# Reading a minibinder's interface with TsaE

The starting design is a helical minibinder of 90 residues, set against the tRNA threonylcarbamoyladenosine biosynthesis protein TsaE from Nevskiaceae.

Starting design: MREERKELFRRFLREIQEISEENGMPYGALFMFLLQLFKRSEKDLEKLLDQYMEFFKEEVREFGFYDVESIFELIRELVSERREFLRRSR

Target, possibly one domain of the protein: MIPAARQTLIRALPDSAATEALGAELAPLLRRQPGGMIWLEGDLGAGKTTLARALLRTLGVQGAVRSPTYTLVEPYELEGGLRILHLDLYRLAEPEELYGLSVLDEAPPAAWWLVEWPQRGQGVLPAPDLCLRLAADGEGRCAELELPAAWGAALAAGIGQSVL

Co-folded model of the target and the binder:
């Protein structure tokens, strides 16, 4: 097997609505496979939680969505067997604390990991399937996406934007 | 011992990443396996192994063709090495 080619996409995010739209556009990609790893990088206030919330809500999460900064992880069980672990590692003291997560006691074998502050998990976290870097860009934000080329093609074809 | 445990985990992570790339499968399930492998006590490792062997059998049926035998060989080896580490560390 040959490893899948990867690409980088750049998106201007002039306001929070654009960040929400990007999250919604990415959400359907999580249904293309049973699990994977998403890194959300960026400084405090860069829009990571806004993007995560939009992605989760597009996939059917109800109610308030907040970064689990103090709890480290918030699990979601969604329709079709989709499982998402939303992590915020900002307060992680050592990467090995990830072994101790109580969600792992009865966790199913496959899940999507949506990880804020992934650099705090260096040495434990695997390489991401999708890496988003959010940074300030004037009055707005800019997103740099590193992802498999097949996913970039799916986004360009509008698969991430359901017409239904 | 603490550094030795971290070194073991990092080696296992590299092996999991390599087999995931070779098979084109998502890292998620193997990563979950690795985390649980380091969380569980010795007596629970056989149950963990059985759970993941069954999962990978079903995944091949539903989602595509993987070299499931290579995955089985790897996770059996990782359980064996982890068990030995735990016995040495008592």
């Amino acid at each position: 097997m040959i490893p899948a080619a990867r690409q980088t996409l750049i998106r201007a995010l002039p306001d929070s609505a654009a960040t929400e739209a990007l999250g919604a556009e990415l959400a359907p990609l999580l249904r293309r496979q049973p699990g994977g790893m998403i890194w959300l990088e960026g400084d405090l206030g860069a829009g990571k939680t806004t993007l995560a919330r939009a992605l989760l809500r597009t996939l059917g999460v109800q109610g308030a969505v907040r970064s689990p900064t103090y709890t480290l992880v918030e699990p979601y069980e969604l329709e079709g067997g989709l499982r998402i672990l939303h992590l915020d590692l900002y307060r992680l003291a050592e990467p090995e604390e990830l072994y101790g997560l109580s969600v792992l006691d009865e966790a199913p074998p496959a899940a999507w990991w949506l990880v804020e502050w992934p650099q705090r998990g260096q040495g434990v976290l695997p390489a991401p399937d999708l890496c988003l870097r959010l940074a300030a860009d004037g009055e707005g934000r800019c997103a740099e996406l590193e992802l498999p080329a097949a996913w970039g093609a799916a986004l360009a074809a509008g698969i991430g934007q359901s017409v239904l | 011992m603490r550094e030795e445990r971290k070194e073991l985990f990092r080696r296992f992570l590299r092996e999991i990443q390599e087999i995931s790339e070779e098979n084109g499968m998502p890292y998620g399930a193997l990563f979950m396996f690795l985390l649980q492998l380091f969380k569980r006590s010795e007596k629970d490792l056989e149950k963990l192994l059985d759970q993941y062997m069954e999962f990978f059998k079903e995944e091949v049926r539903e989602f595509g063709f993987y070299d499931v035998e290579s995955i089985f060989e790897l996770i059996r080896e990782l359980v064996s090495e982890r068990r030995e580490f735990l016995r040495r560390s008592r």

The binder's helix 2 lays Phe31, Met32 and Leu35 across a hydrophobic patch that includes target Met37, Leu104, Trp113 and Val124. Helix 1 runs alongside, over target Tyr99 and Pro126, while helix 3 reaches target Pro109. All structures and binding outcomes here are computed estimates, and none has been measured. Each round makes its substitutions in the current lead, the best binder so far.

## Helix 2 and the target's Tyr99 to Asp105 stretch

Round 1 makes Arg2Tyr and Lys39Gln, and predicted binding is weaker. In the starting design, Arg2 forms a salt bridge with target Glu94 and Lys39 with target Asp105. Neutral replacements cannot supply that attraction, which may explain the loss, although the variant cannot be placed reliably on the target. The lead is unchanged.

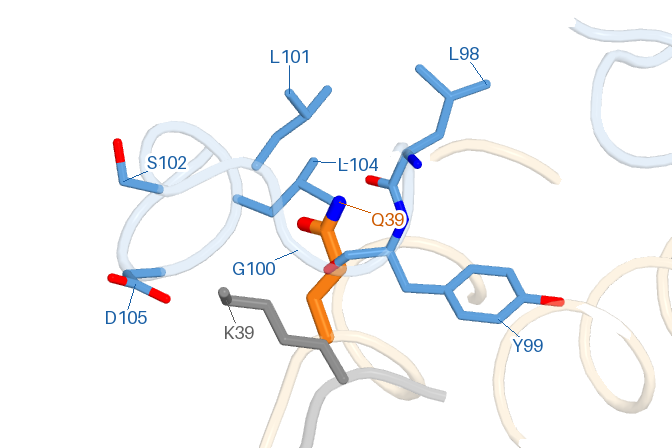
Lys39Gln, overlaid on the earlier pose near target Gly100 and Asp105, with the old side chain gray, the new one orange and target residues blue. In every panel, a dashed line is a polar contact in that particular model; the discussion ignores those that don't recur across predictions.

Round 2 combines Tyr27Val, Met32Trp, Lys39Arg and Phe56Tyr, and is predicted to strengthen binding greatly. Arg39 keeps the salt bridge to target Asp105 and moves its backbone hydrogen bond from target Gly100 to Tyr99. Trp32 lies against target Pro108 and Trp113 and hydrogen-bonds to the backbone of target Leu104; an indole offers both a broad face and a donor, which methionine lacks. Val27 stays on target Pro126, and Tyr56 only grazes the surface. All four carry forward, sharing the credit.

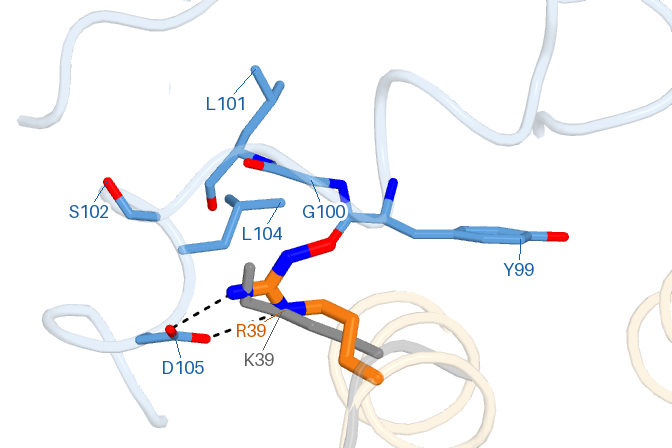
Lys39Arg beside target Tyr99, Gly100 and Asp105.

With Glu22Phe, Phe38Val and Arg39Ser, round 3 is predicted to bind far more weakly and is set aside. No trustworthy pose emerges, so the explanation is tentative. Valine has less reach than the ring that rests on target Tyr99, and serine has neither the length nor the charge for target Asp105. Glu22 has no lasting contact to lose.

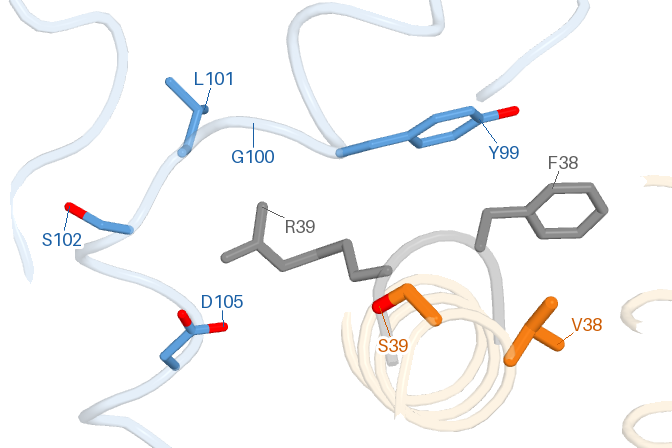
Arg39Ser and Phe38Val, overlaid on the earlier pose near target Tyr99 and Asp105.

## Helix 1 and the borders of the hydrophobic patch

Round 4 brings Phe9His and Ala29Val, which are predicted to stabilize the complex. Like phenylalanine, His9 sits against target Tyr99 and Val124, but its polar ring also hydrogen-bonds to that tyrosine and to the valine's backbone. Val29 fills space by target Pro34 and Gly35, where alanine only brushed target Ala110 and Ala111. Nearby, binder Val27 gains a backbone hydrogen bond to target Asp129. Either substitution could be responsible, and both join the lead.

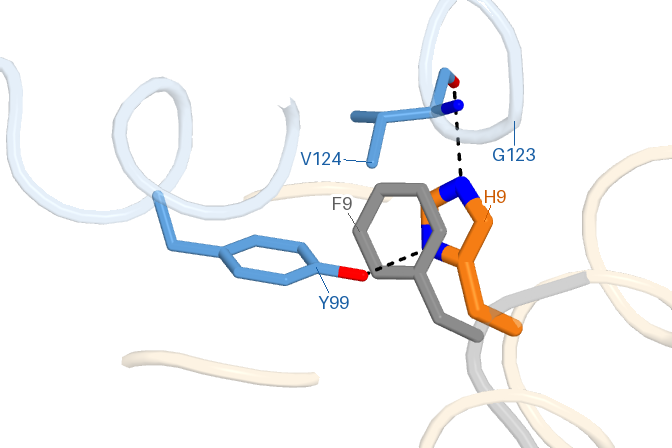
Phe9His among target Tyr99, Gly123 and Val124.

Arg2Lys, Tyr66Glu and Phe72Ala, in round 5, are predicted to be harmful. Tyr66 hydrogen-bonds to target Gln33 and covers Pro34, whereas glutamate makes no stable contact. That is the likeliest cause, since positions 2 and 72 have little or no hold on the target, though removing Phe72 could disturb the binder's own fold. None is kept.

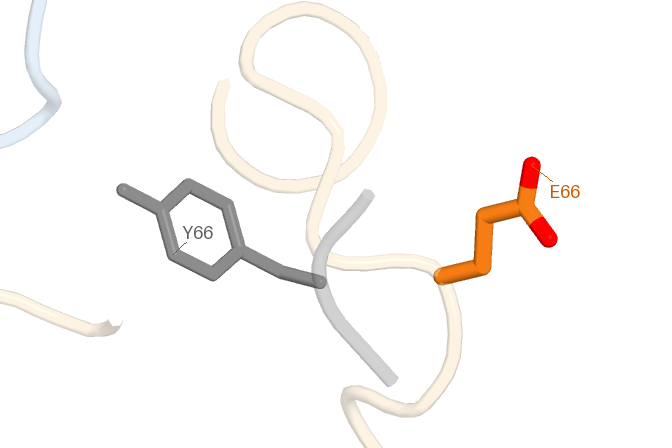
Tyr66Glu, with the old binder overlaid on the new pose and no target residue near enough to draw.

Round 6 tries Lys6Arg, Glu22Lys and Gln51Glu, and predicted binding is essentially unchanged. Arg6 turns a glancing contact with target Glu96 into a salt bridge, while Lys22 and Glu51 stay clear of the target. A peripheral ion pair may gain little because water competes for both charges. The current lead stays.

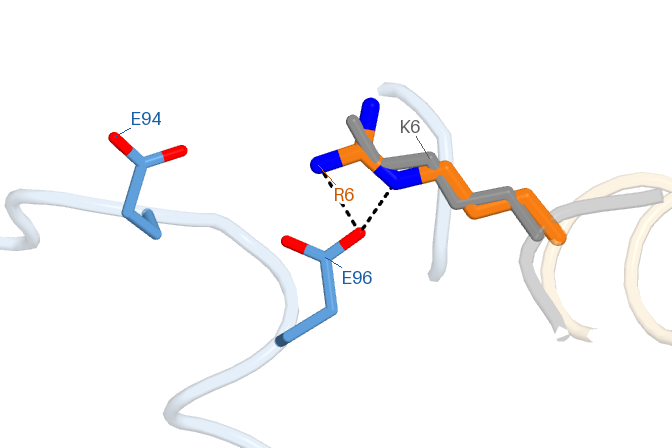
Lys6Arg near target Glu94 and Glu96.

Round 7, with His9Phe, Phe31Met and Leu35Met, is predicted to weaken binding and is dropped. Restoring Phe9 removes the histidine's hydrogen bonds. Met31 still meets target Met37, Trp113 and Pro126 but loses Val124 and Leu125, while Met35 adds target Leu98. Flexible methionine may fill this patch less well than a rigid ring, but the change at position 9 could also account for the result.

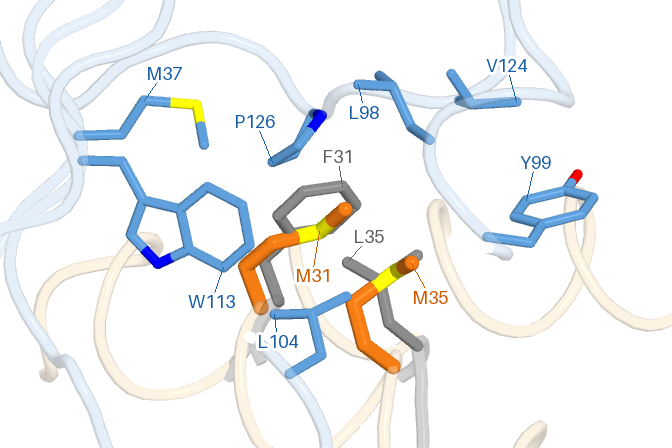
Phe31Met and Leu35Met against target Met37, Leu104, Trp113 and their neighbors.

In round 8, Gln17Glu and Asp50Glu are predicted to destabilize the complex. Gln17 rests on target Pro126; Glu17 instead hydrogen-bonds to the backbone of target Ala127. Position 50 is away from the target in both forms. The contacts do not explain the decline, and the pair is not adopted.

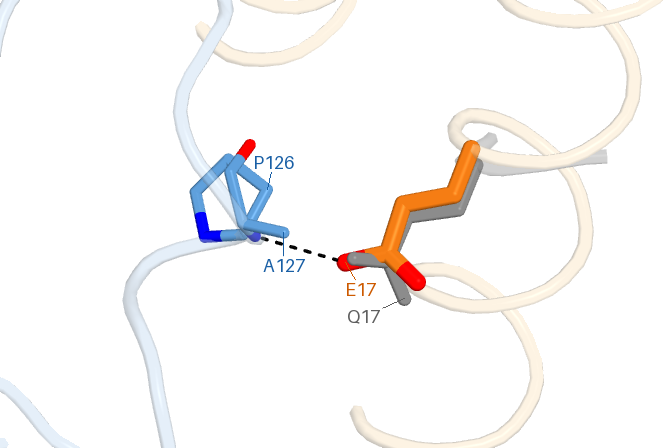
Gln17Glu beside target Pro126 and Ala127.

Round 9 joins Gln17Glu with Tyr52Ser and Glu54Lys, and this variant is predicted to bind more tightly. Glu17 again reaches the backbone of target Ala127. Ser52 gives up the tyrosine's contact with target Pro108, which binder Phe55 takes over, and binder Phe63 gains target Arg31. Lys54 does not engage the target. Because Gln17Glu appears in rounds with opposite outcomes, its companions probably make the difference, perhaps by letting helix 3 settle differently. All three enter the lead.

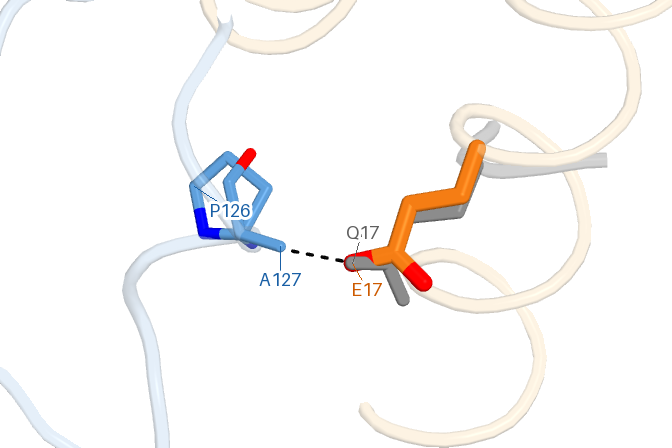
Gln17Glu with target Pro126 and Ala127, here in the variant carrying Tyr52Ser and Glu54Lys.

## Around the loop between helices 1 and 2

For Glu17Val, Val29Thr and Phe38Trp in round 10, predicted binding is much weaker. Val17 cannot hydrogen-bond through its side chain and leaves target Ala127. Thr29, similar to valine in shape but more polar, slips off target Pro34 and Gly35. Trp38 still lies on target Tyr99, but binder His9 loses its hydrogen bond there, possibly because of the larger ring. The lead stands.

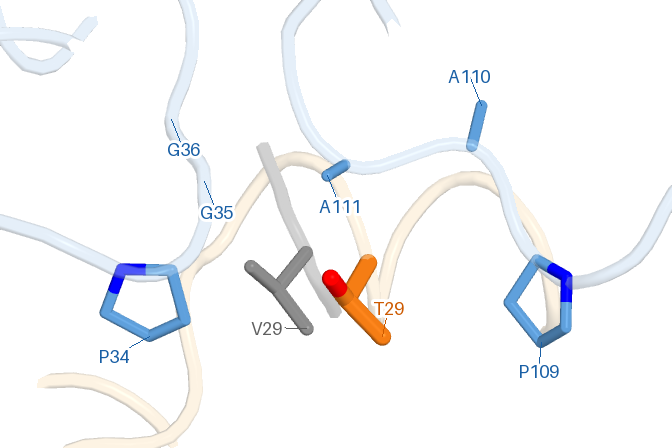
Val29Thr near target Pro34, Gly35 and Ala111.

Round 11 introduces His9Val, Pro26Tyr and Phe63Arg, together predicted to be very harmful. Val9 retains only a nonpolar contact with target Tyr99. Pro26 nestles among target Gln33, Pro34, Gly35 and Trp151, of which tyrosine keeps just Pro34. Arg63 abandons the target's Arg31 to Pro34 stretch for the backbone of Gly80, perhaps repelled by the arginines there. With losses at each site, blame cannot be divided, and nothing is retained.

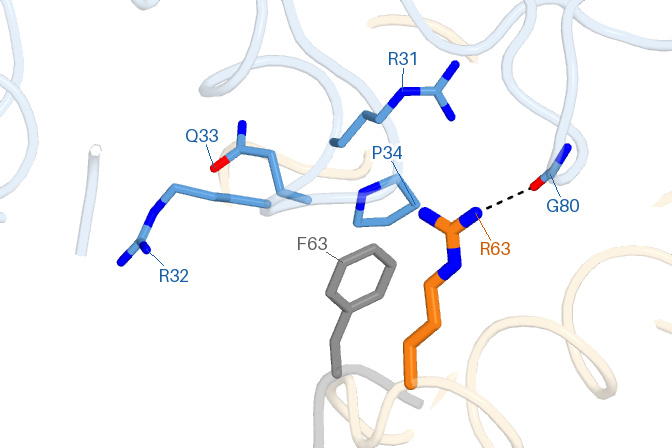
Phe63Arg with target Arg31 to Pro34 and Gly80.

Glu22Ile, Met25Glu and Val29Tyr make up round 12 and are predicted to destabilize the complex severely. Ile22 picks up target Met1, and Glu25 only skims the surface. Tyr29 lies against target Pro109 instead of Pro34 and Gly35, the whole binder shifts, and its Pro26 comes away from target Gln33 to Gly35. Tyrosine is plausibly too large for the space valine fills. The variant is discarded.

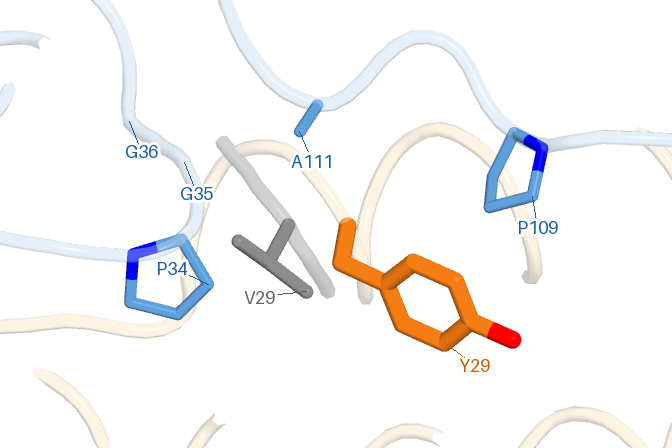
Val29Tyr among target Pro34, Gly35 and Pro109.

Round 13 pairs Ser20His with Gln36Gly, and predicted binding falls sharply, so the lead is unchanged. Histidine, like serine, makes only slight contact with target Asp129. Glycine removes the hydrogen bond from Gln36 to the backbone of target Leu104 and may also loosen helix 2. Binder Leu13, Pro26 and Val27 lose contacts too, suggesting a disturbance that spreads.

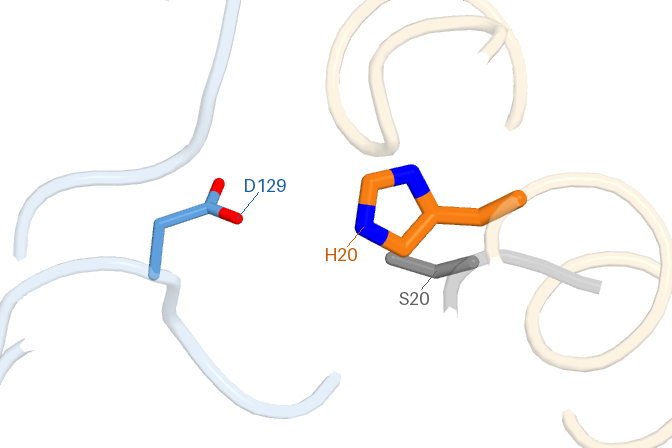
Ser20His beside target Asp129.

Round 14 tests Glu22Tyr, Pro26His and Glu59Ile, and is predicted to bind much more weakly. Tyr22 gains target Met1, Ile59 gains target Pro34, and His26 hydrogen-bonds to target Gln33. However, position 26 leaves target Pro34, Gly35 and Trp151, and binder Val27 loses target Pro128 and Asp129, as in round 11. Proline's compact, rigid ring probably holds this loop in shape. These substitutions are not kept.

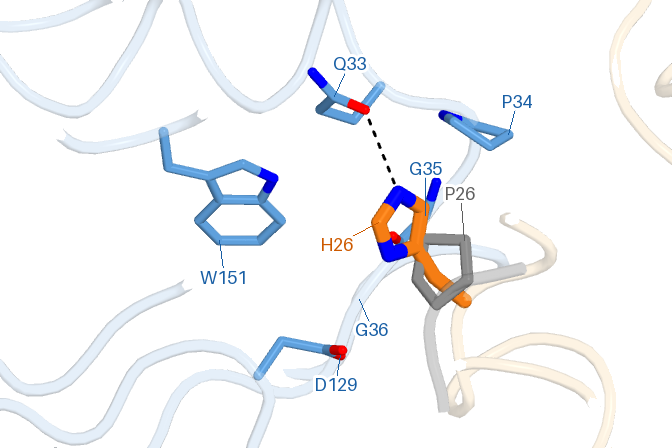
Pro26His near target Gln33, Gly36 and Trp151.

Round 15 makes Ile16Tyr and Glu17Val, which are predicted to weaken binding greatly and are also left out. Tyr16 loses isoleucine's light contact with target Pro126, and Val17 again forfeits the hydrogen bond to target Ala127. Both variants containing Val17 fare poorly, which suggests a need for a polar side chain here, though neither isolates it.

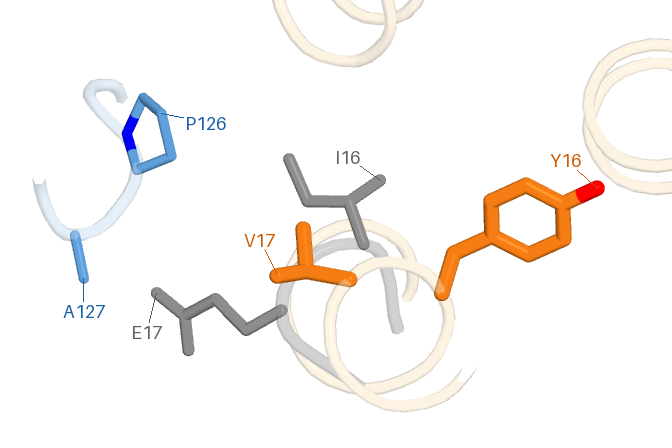
Glu17Val and Ile16Tyr beside target Pro126 and Ala127.

## The whole interface

The best design comes from round 9 and carries the substitutions of rounds 2, 4 and 9. It has a confidently modelled interface and is predicted to bind far more tightly than the starting design.

Final design: MREERKELHRRFLREIEEISEENGMPVGVLFWFLLQLFRRSEKDLEKLLDQSMKFYKEEVREFGFYDVESIFELIRELVSERREFLRRSR

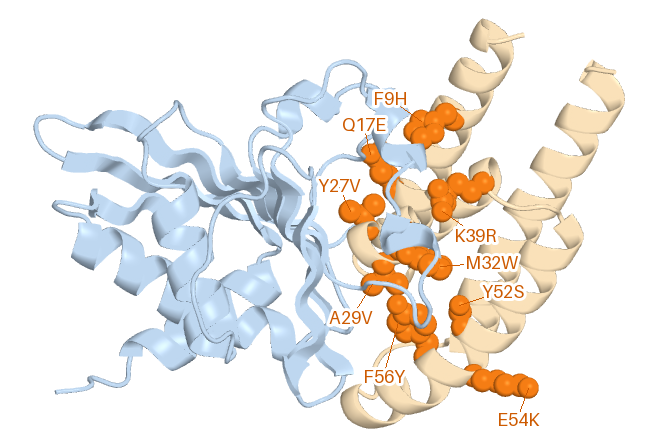
The final complex, with the target pale blue, the binder pale orange and side chains that differ from the start as orange spheres.

Although no substitution is tested alone, the predictions favor a hydrophobic center of binder Phe31, Trp32 and Leu35 around target Trp113, with Leu13 on the target's Val124 to Pro126 stretch and Phe38 on target Tyr99. Around it they favor polar side chains that reach the target's backbone, namely His9, Glu17, Gln36 and Arg39, the last also pairing with target Asp105. Near target Pro34, they favor compact binder residues, Pro26 and Val29, alongside aromatic Phe63 and Tyr66.

They disfavor bulky rings at binder positions 26 and 29, charges at 63 and 66, loss of the positive charge at 39, and valine or glycine in place of the hydrogen-bonding side chains. New peripheral contacts, such as those to target Met1 or Glu96, come with no predicted gain in the combinations tried.